Reading a nanobody interface, one step at a time

An aspartate on a helix lies at the heart of this binding site, with loops and strands around it. The target is an oxidoreductase molybdopterin-binding domain-containing protein from Mycobacteriaceae, and the binder is a nanobody. Every structure and outcome here is computed, and none is measured.

Target sequence: MRYSAAHASAVLLFSVGLAAGGGCAGHHNDYLVVRQDSRTLTSFTLRQLQDLPQVEIVTPQSRGAVRQKGPTVHSILDAAGAIDVRSVRIEGRDPAQTFVAAELTDELILNVTKRKTLKLVGTKLDVGRWVRDVTSLVVNP

Starting nanobody: QGQLVESGGGLVQPGGSLRLSCADAGDIYRFSLLAWYRQAPGKERELVARINSLGFTEYADFVKGRFTISRDNAKSTLYLQMNSLKPEDTAMYYCARRQYDRSRGEYVWYWGQGTRVTVSA

The predicted pose of the binder on its target:
């Protein structure tokens, strides 16, 4: 069974419910949408992101926590099943940042903050390239 | 980093069924995109089906509902259930795992050695 956001919302009398990002209705359980070729490959809940291998990195440039933990961007793309990855654009509250495949090291992660938001950080990544409240990854934008 | 090992191929009549298996003992197995590819004599290797770590699947158009890809995390095994087999399904079938290669800085496919499927009257 497949859904599109445009089709499913016409049927619901009560929209208070569970939904996936890029699905039929609103997605209060979705923390991250991964897109490729102008379509959603998959969406991740917080639990699904926390089930991925977690990496701790040291970020001495941080004004807050020096040690930050989360899945690597490359493991997220692996889990989503992204194909032919040349680059990824990471989108959130701050200006979007684009990385080429070679930059998707073990030290580039999405940190799950105490407020249960996603933050793009990296060991040697300039703070000006960090992205708060990440909501989507766009493969080969 | 286990080696991918396919099994379950063989000779089968048209309309028959086979179940292919692929074993990999690595921890990254459950977090990886897994796939089956096939290669018939004189043709290029082509995607049959793939399954991501969350269980979402995609199938090649020629499958038309005849094959089902699945994974068993407890056994670290990938399966391909093939039903309603046709002579044109005759090929070497390969298990594949996609992974980011840290030394190359890129995503790569790791391949098994293949298992032969022959569909003939």
């Amino acid at each position: 069974m497949r859904y599109s956001a445009a089709h499913a919302s016409a049927v619901l009398l009560f929209s208070v419910g569970l939904a996936a990002g890029g699905g039929c209705a609103g997605h209060h359980n979705d923390y991250l949408v991964v897109r490729q070729d102008s379509r959603t490959l998959t969406s991740f809940t917080l639990r699904q992101l926390q089930d991925l291998p977690q990496v701790e990195i040291v970020t001495p440039q941080s004004r807050g926590a020096v040690r930050q933990k989360g899945p690597t961007v490359h493991s997220i793309l692996d889990a989503a099943g992204a194909i032919d990855v040349r680059s990824v654009r990471i989108e959130g509250r701050d200006p979007a940042q684009t990385f080429v495949a070679a930059e998707l090291t073990d030290e580039l992660i999405l940190n799950v903050t105490k407020r249960k938001t996603l933050k793009l950080v990296g060991t040697k990544l300039d703070v000006g390239r960090w992205v708060r409240d990440v909501t989507s990854l766009v493969v080969n934008p | 980093q286990g080696q991918l090992v396919e099994s379950g191929g063989g000779l089968v009549q048209p309309g028959g069924s086979l179940r292919l298996s692929c074993a990999d003992a690595g921890d990254i197995y459950r977090f990886s995109l897994l796939a089956w590819y096939r290669q018939a004599p004189g043709k290029e290797r082509e995607l049959v089906a793939r399954i991501n770590s969350l269980g979402f699947t995609e199938y090649a158009d020629f499958v038309k509902g005849r094959f089902t890809i699945s994974r068993d995390n407890a056994k670290s095994t990938l399966y391909l259930q093939m039903n309603s087999l046709k002579p044109e399904d005759t090929a070497m079938y390969y298990c594949a795992r996609r992974q980011y290669d840290r030394s190359r800085g890129e995503y790569v496919w790791y391949w098994g050695q293949g298992t032969r499927v022959t569909v003939s009257a």

Numbering runs sequentially along each chain, with no antibody scheme, making that aspartate target D78. Target residues are always identified as such; all others belong to the binder, whose binding loops are CDR1, CDR2 and CDR3. Each step makes replacements in the best design so far, the incumbent, and is compared with it. They carry forward only if the variant comes out ahead.

Step 1. Problem: How does S53L in CDR2 fare? Solution: It comes out far behind in the prediction. S53 sits against target A79 and hydrogen-bonds to its backbone, whereas the leucine variant cannot be placed reliably. The two main chains approach closely here, probably leaving too little room for leucine.

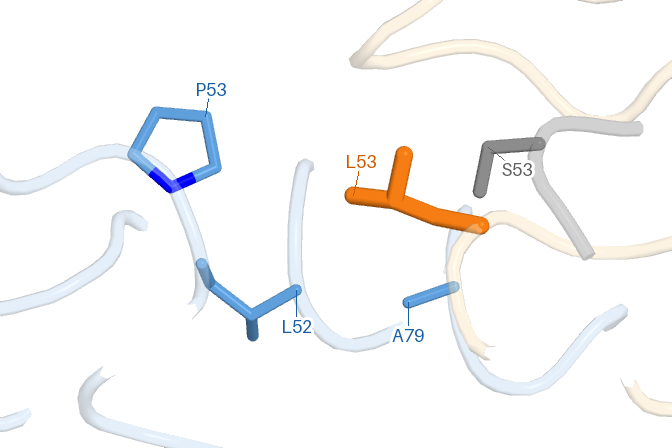
S53L beside target L52, P53 and A79, with the old side chain gray, the new one orange and target residues blue. Each close-up shows one of several predicted models, with close polar atoms joined by dashes; the text counts only contacts that most of the models share.

Step 2. Problem: What follows from R50Y, L54I and F56I together in CDR2? Solution: The prediction puts this variant far behind. In the incumbent, R50 touches target I83, L54 covers target T42, F44 and Q48, and F56 meets target T42. Although tyrosine removes a positive charge near target R39, no dependable complex emerges, and the three effects cannot be separated.

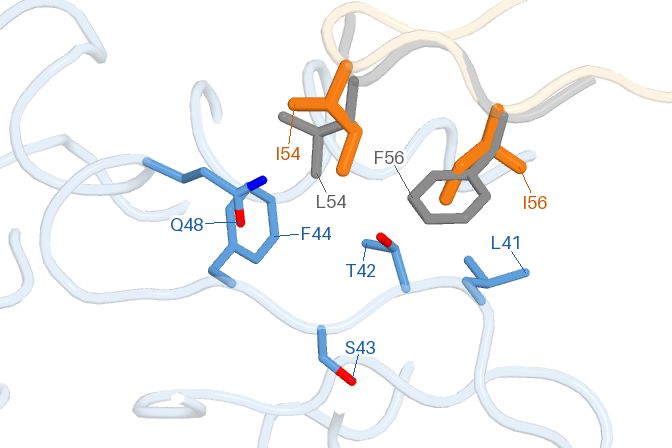
L54I and F56I overlaid on the earlier pose, near target T42, F44 and Q48.

Step 3. Problem: Where does N52V in CDR2 land? Solution: Far behind in the prediction. N52 rests on target A80 and hydrogen-bonds to its backbone. Valine's side chain cannot form such a bond, which may explain why the variant's placement becomes uncertain.

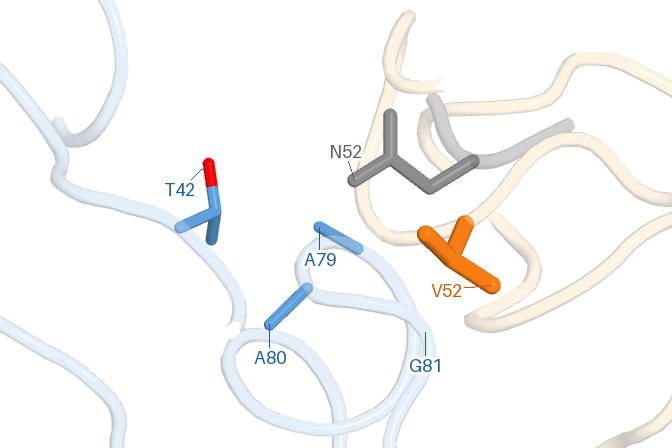
N52V overlaid on the earlier pose, near target A79, A80 and G81.

Step 4. Problem: What does R98N do in CDR3? Solution: It comes out far ahead in the prediction and becomes the incumbent. Arginine grazes target D78 and target residues A82 through V85; asparagine brushes only target A82 and I83. Meanwhile, Y107 gains a hydrogen bond to target D78 and loses its packing against target H74. A shorter side chain plausibly lets CDR3 settle more comfortably.

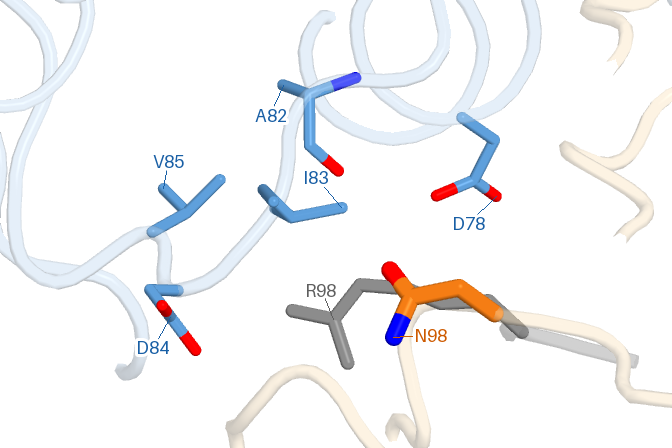
R98N beside target D78, A82, I83, D84 and V85.

Step 5. Problem: How does L33I in CDR1 compare? Solution: It falls behind in the prediction. Both isomers touch target G81, but with isoleucine the binder shifts and gains a main-chain hydrogen bond to target D78. N98 and W109 also bond to target D84, and N98 presses against target I83. These added contacts do not explain the setback.

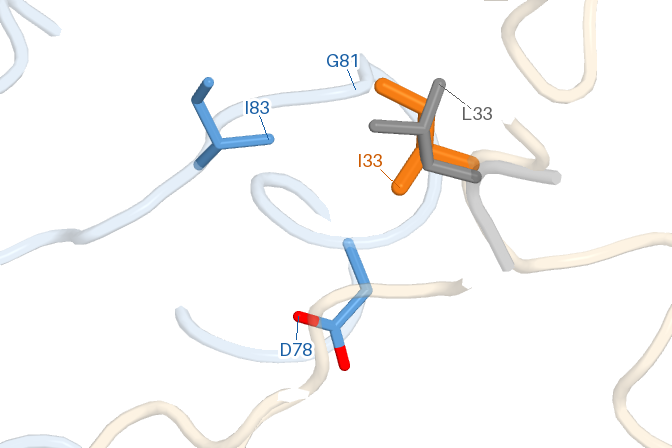
L33I beside target D78, G81 and I83.

Step 6. Problem: What happens with L34T in CDR1 plus N98R and W109Y in CDR3? Solution: The trio finishes far behind in the prediction. Position 34 has no lasting target contact either way. In a shifted pose, R98 leans on target I83, Y109 largely gives up tryptophan's contact there, and Y107 loses its bond to target D78. Reversing step 4 probably contributes, though the other replacements may too.

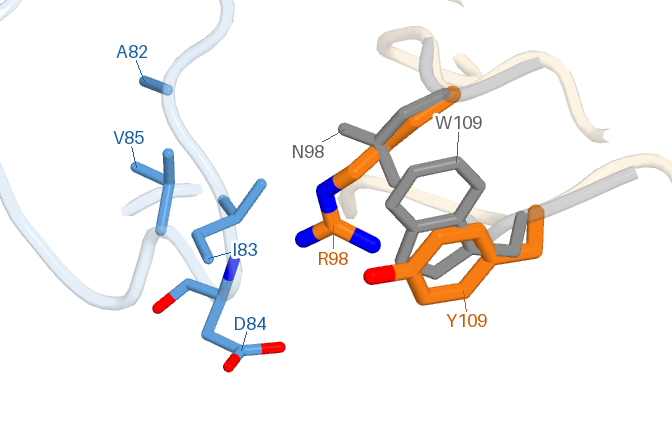
N98R and W109Y beside target A82, I83, D84 and V85.

Step 7. Problem: How do F31W in CDR1 and N52D and G55P in CDR2 fare together? Solution: They come out far behind in the prediction. The incumbent's F31 lies against target L52 and P53, N52 bonds to target A80, and G55 makes no steady contact. The variant finds no convincing placement. A larger ring, a new charge or proline's constrained backbone could each be responsible.

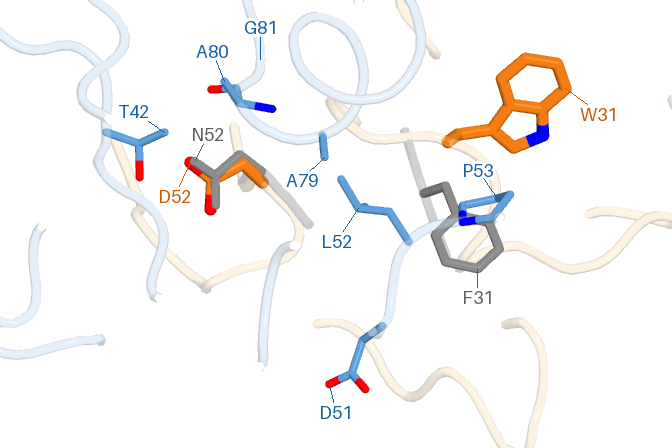
F31W and N52D overlaid on the earlier pose, near target L52, P53 and A80.

Step 8. Problem: What is the effect of Y100E in CDR3? Solution: The prediction leaves it far behind. Y100 nestles against target H74 and L104 and hydrogen-bonds to the backbone of target A101 and L104. With glutamate, no trustworthy pose remains. Losing the ring is a likely cause, perhaps compounded by placing negative charge near target D78.

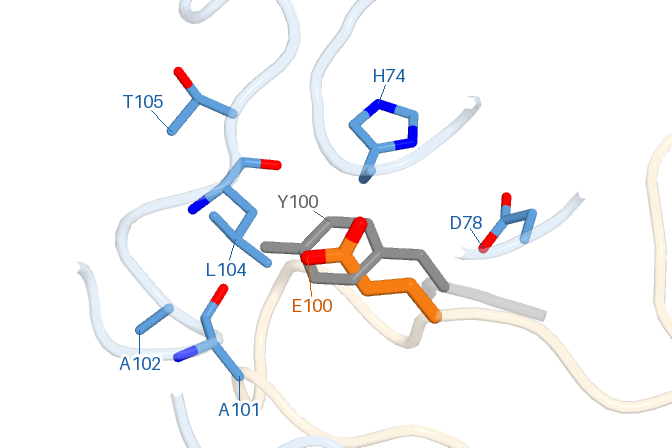
Y100E overlaid on the earlier pose, near target H74, D78, A101 and L104.

Step 9. Problem: Where does R30S in CDR1, with Q99S and W109Y in CDR3, finish? Solution: Behind the incumbent in the prediction. The binder shifts, but position 30 still lacks a steady contact and position 99 still skims target D78. Y109 hardly reaches target I83, where tryptophan rests, so the smaller ring is a reasonable but unproven suspect.

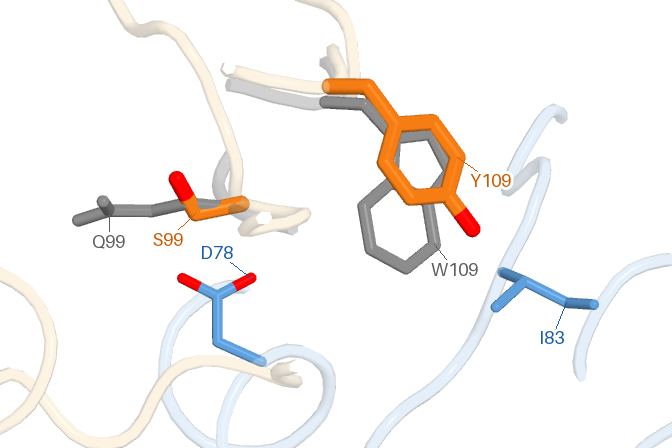
W109Y and Q99S beside target D78 and I83.

Step 10. Problem: What does N52Y do in CDR2? Solution: This variant comes out far behind in the prediction. Tyrosine touches target A80 and G81 and hydrogen-bonds to target R39, but asparagine's bond to the target A80 backbone disappears. The binder moves, and S53 loses its main-chain bond with target A79. The bulky ring appears to disturb a close backbone fit.

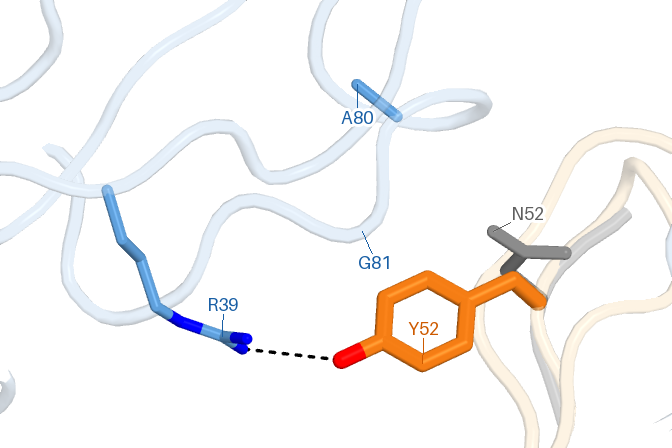
N52Y near target R39, A80 and G81, with the old binder overlaid on the new pose.

Step 11. Problem: How does Q99S in CDR3 fare alone? Solution: It comes out ahead in the prediction and joins R98N in the incumbent. Both side chains only brush target D78, so the contacts offer no explanation. The result does suggest that the loss in step 9 involves R30S, W109Y or both.

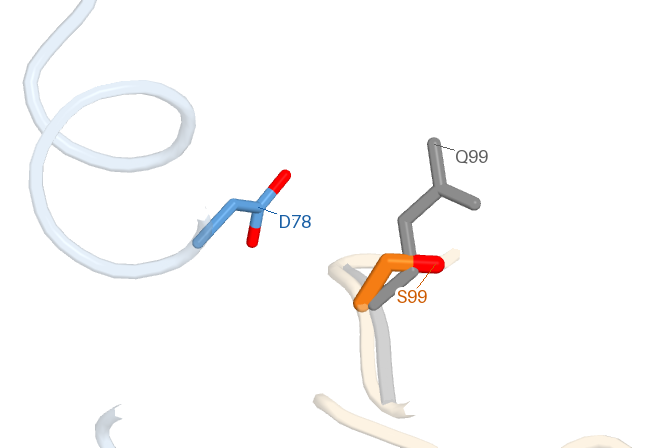
Q99S beside target D78.

Step 12. Problem: What follows from Y29F in CDR1 with S53A and F56I in CDR2? Solution: The prediction places the set ahead, and all three enter the incumbent. The pose shifts, and position 29 remains without a steady contact. A53 loses one of serine's hydrogen bonds to target A79 but keeps the main-chain bond and packing, consistent with small size mattering here. I56 takes over phenylalanine's contact with target T42. No single replacement can claim the gain.

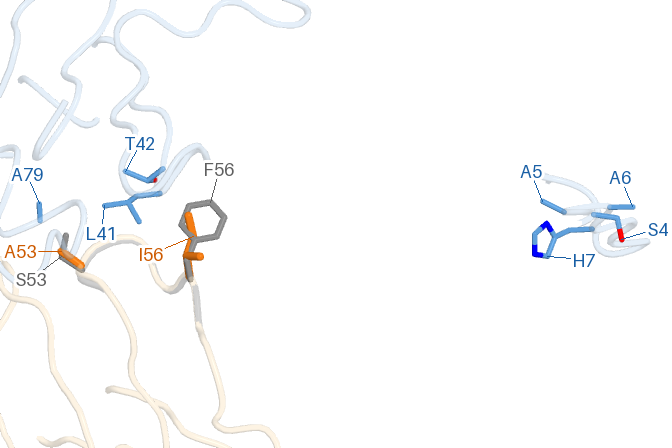
F56I and S53A with target residues including L41, T42 and A79.

Step 13. Problem: How does L33Q in CDR1, with E106V and Y107L in CDR3, compare? Solution: It lands far behind in the prediction. Q33 adds hydrogen bonds to the target backbone but drops leucine's contact with target I83, and V106 loses a faint touch on target A101. Y107 hydrogen-bonds to target H74 and D78 and also reaches target V85; leucine merely rests on target D78. As the binder shifts, F31, Y100 and G105 lose hydrogen bonds too. Removing the tyrosine is a plausible cause, though it is not tested alone.

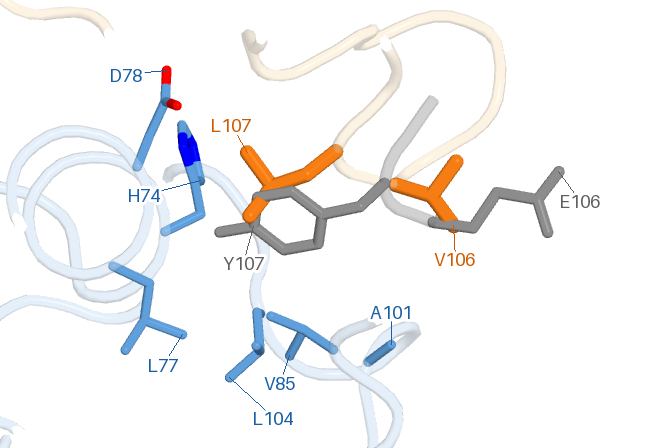
Y107L and E106V beside target H74, D78, V85 and A101.

Step 14. Problem: What is the effect of R102V in CDR3? Solution: It comes out about level in the prediction, so R102 stays. Valine still touches target D106 but cannot keep arginine's salt bridge to it, and Y107 loses its packing against target H74. The charge pair seems to add little, as is common where water competes for the charges.

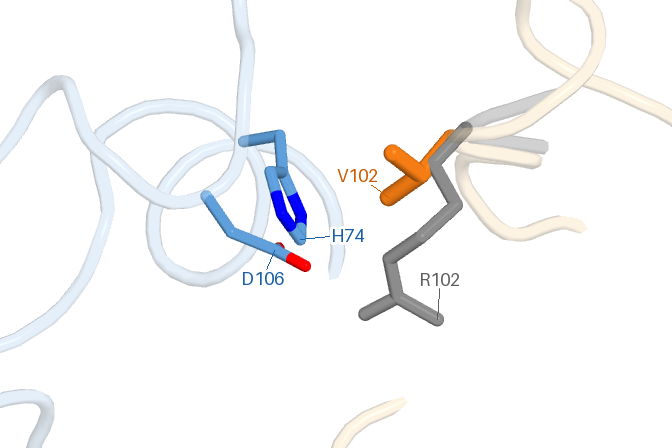
R102V beside target H74 and D106.

Step 15. Problem: Where does L54T in CDR2 land? Solution: The prediction is roughly a tie, and the incumbent keeps L54. Leucine spreads across target T42, F44 and Q48, while threonine touches target F44 and hydrogen-bonds to target T42. The new polar contact may offset the lost packing.

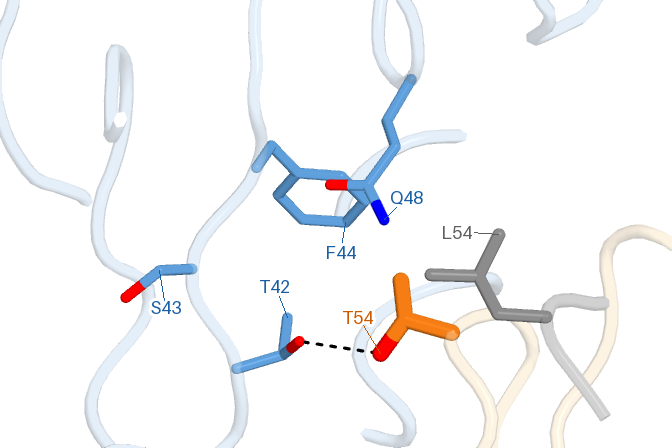
L54T beside target T42, S43, F44 and Q48.

Step 16. Problem: What happens with N52L in CDR2 plus N98M and Y100T in CDR3? Solution: The combination comes out far behind in the prediction. It replaces the asparagine bonded to target A80, the one brushing target A82 and I83, and the ring lying against target H74, A101 and L104. No reliable complex results. Steps 3, 8 and 10 cast suspicion on positions 52 and 100, without settling their shares.

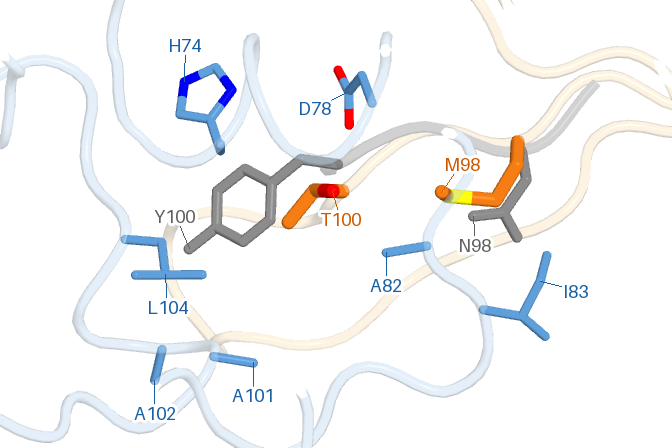
Y100T and N98M overlaid on the earlier pose, near target H74, D78, I83 and L104.

The best design overall is the incumbent from step 12, carrying Y29F, S53A, F56I, R98N and Q99S. It comes out far ahead of the start in the prediction, with a confidently modelled interface.

Final nanobody: QGQLVESGGGLVQPGGSLRLSCADAGDIFRFSLLAWYRQAPGKERELVARINALGITEYADFVKGRFTISRDNAKSTLYLQMNSLKPEDTAMYYCARNSYDRSRGEYVWYWGQGTRVTVSA

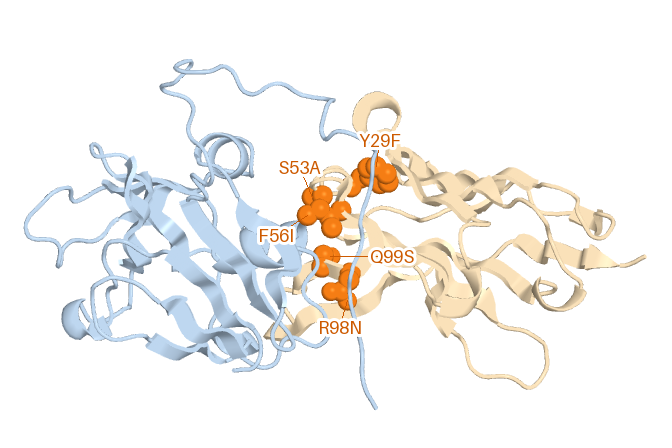
The whole final complex, with the target pale blue, the binder pale orange and side chains that differ from the start as orange spheres.

What does this target want from a binder? The predictions favor tyrosines at 100 and 107, whose rings and hydroxyls suit the surface around target H74, D78 and L104. They also favor asparagine at 52 and a small residue at 53, fitted closely to the backbone of target A79 and A80. Short polar side chains are preferred at 98 and 99, with asparagine at 98 giving the largest predicted gain.

Hydrophobic contacts complete the modelled interface: F31 on target L52 and P53, L33 and W109 on target I83, and I56 on target T42. E58 pairs with target R39, though its importance is untested. There is latitude at 54, for leucine or threonine, and at 102, for arginine or valine.

The predictions argue against valine or tyrosine at 52, leucine at 53, isoleucine at 33, arginine at 98 and glutamate at 100. Extra contacts alone are a poor guide, since several variants gain hydrogen bonds and still come out behind.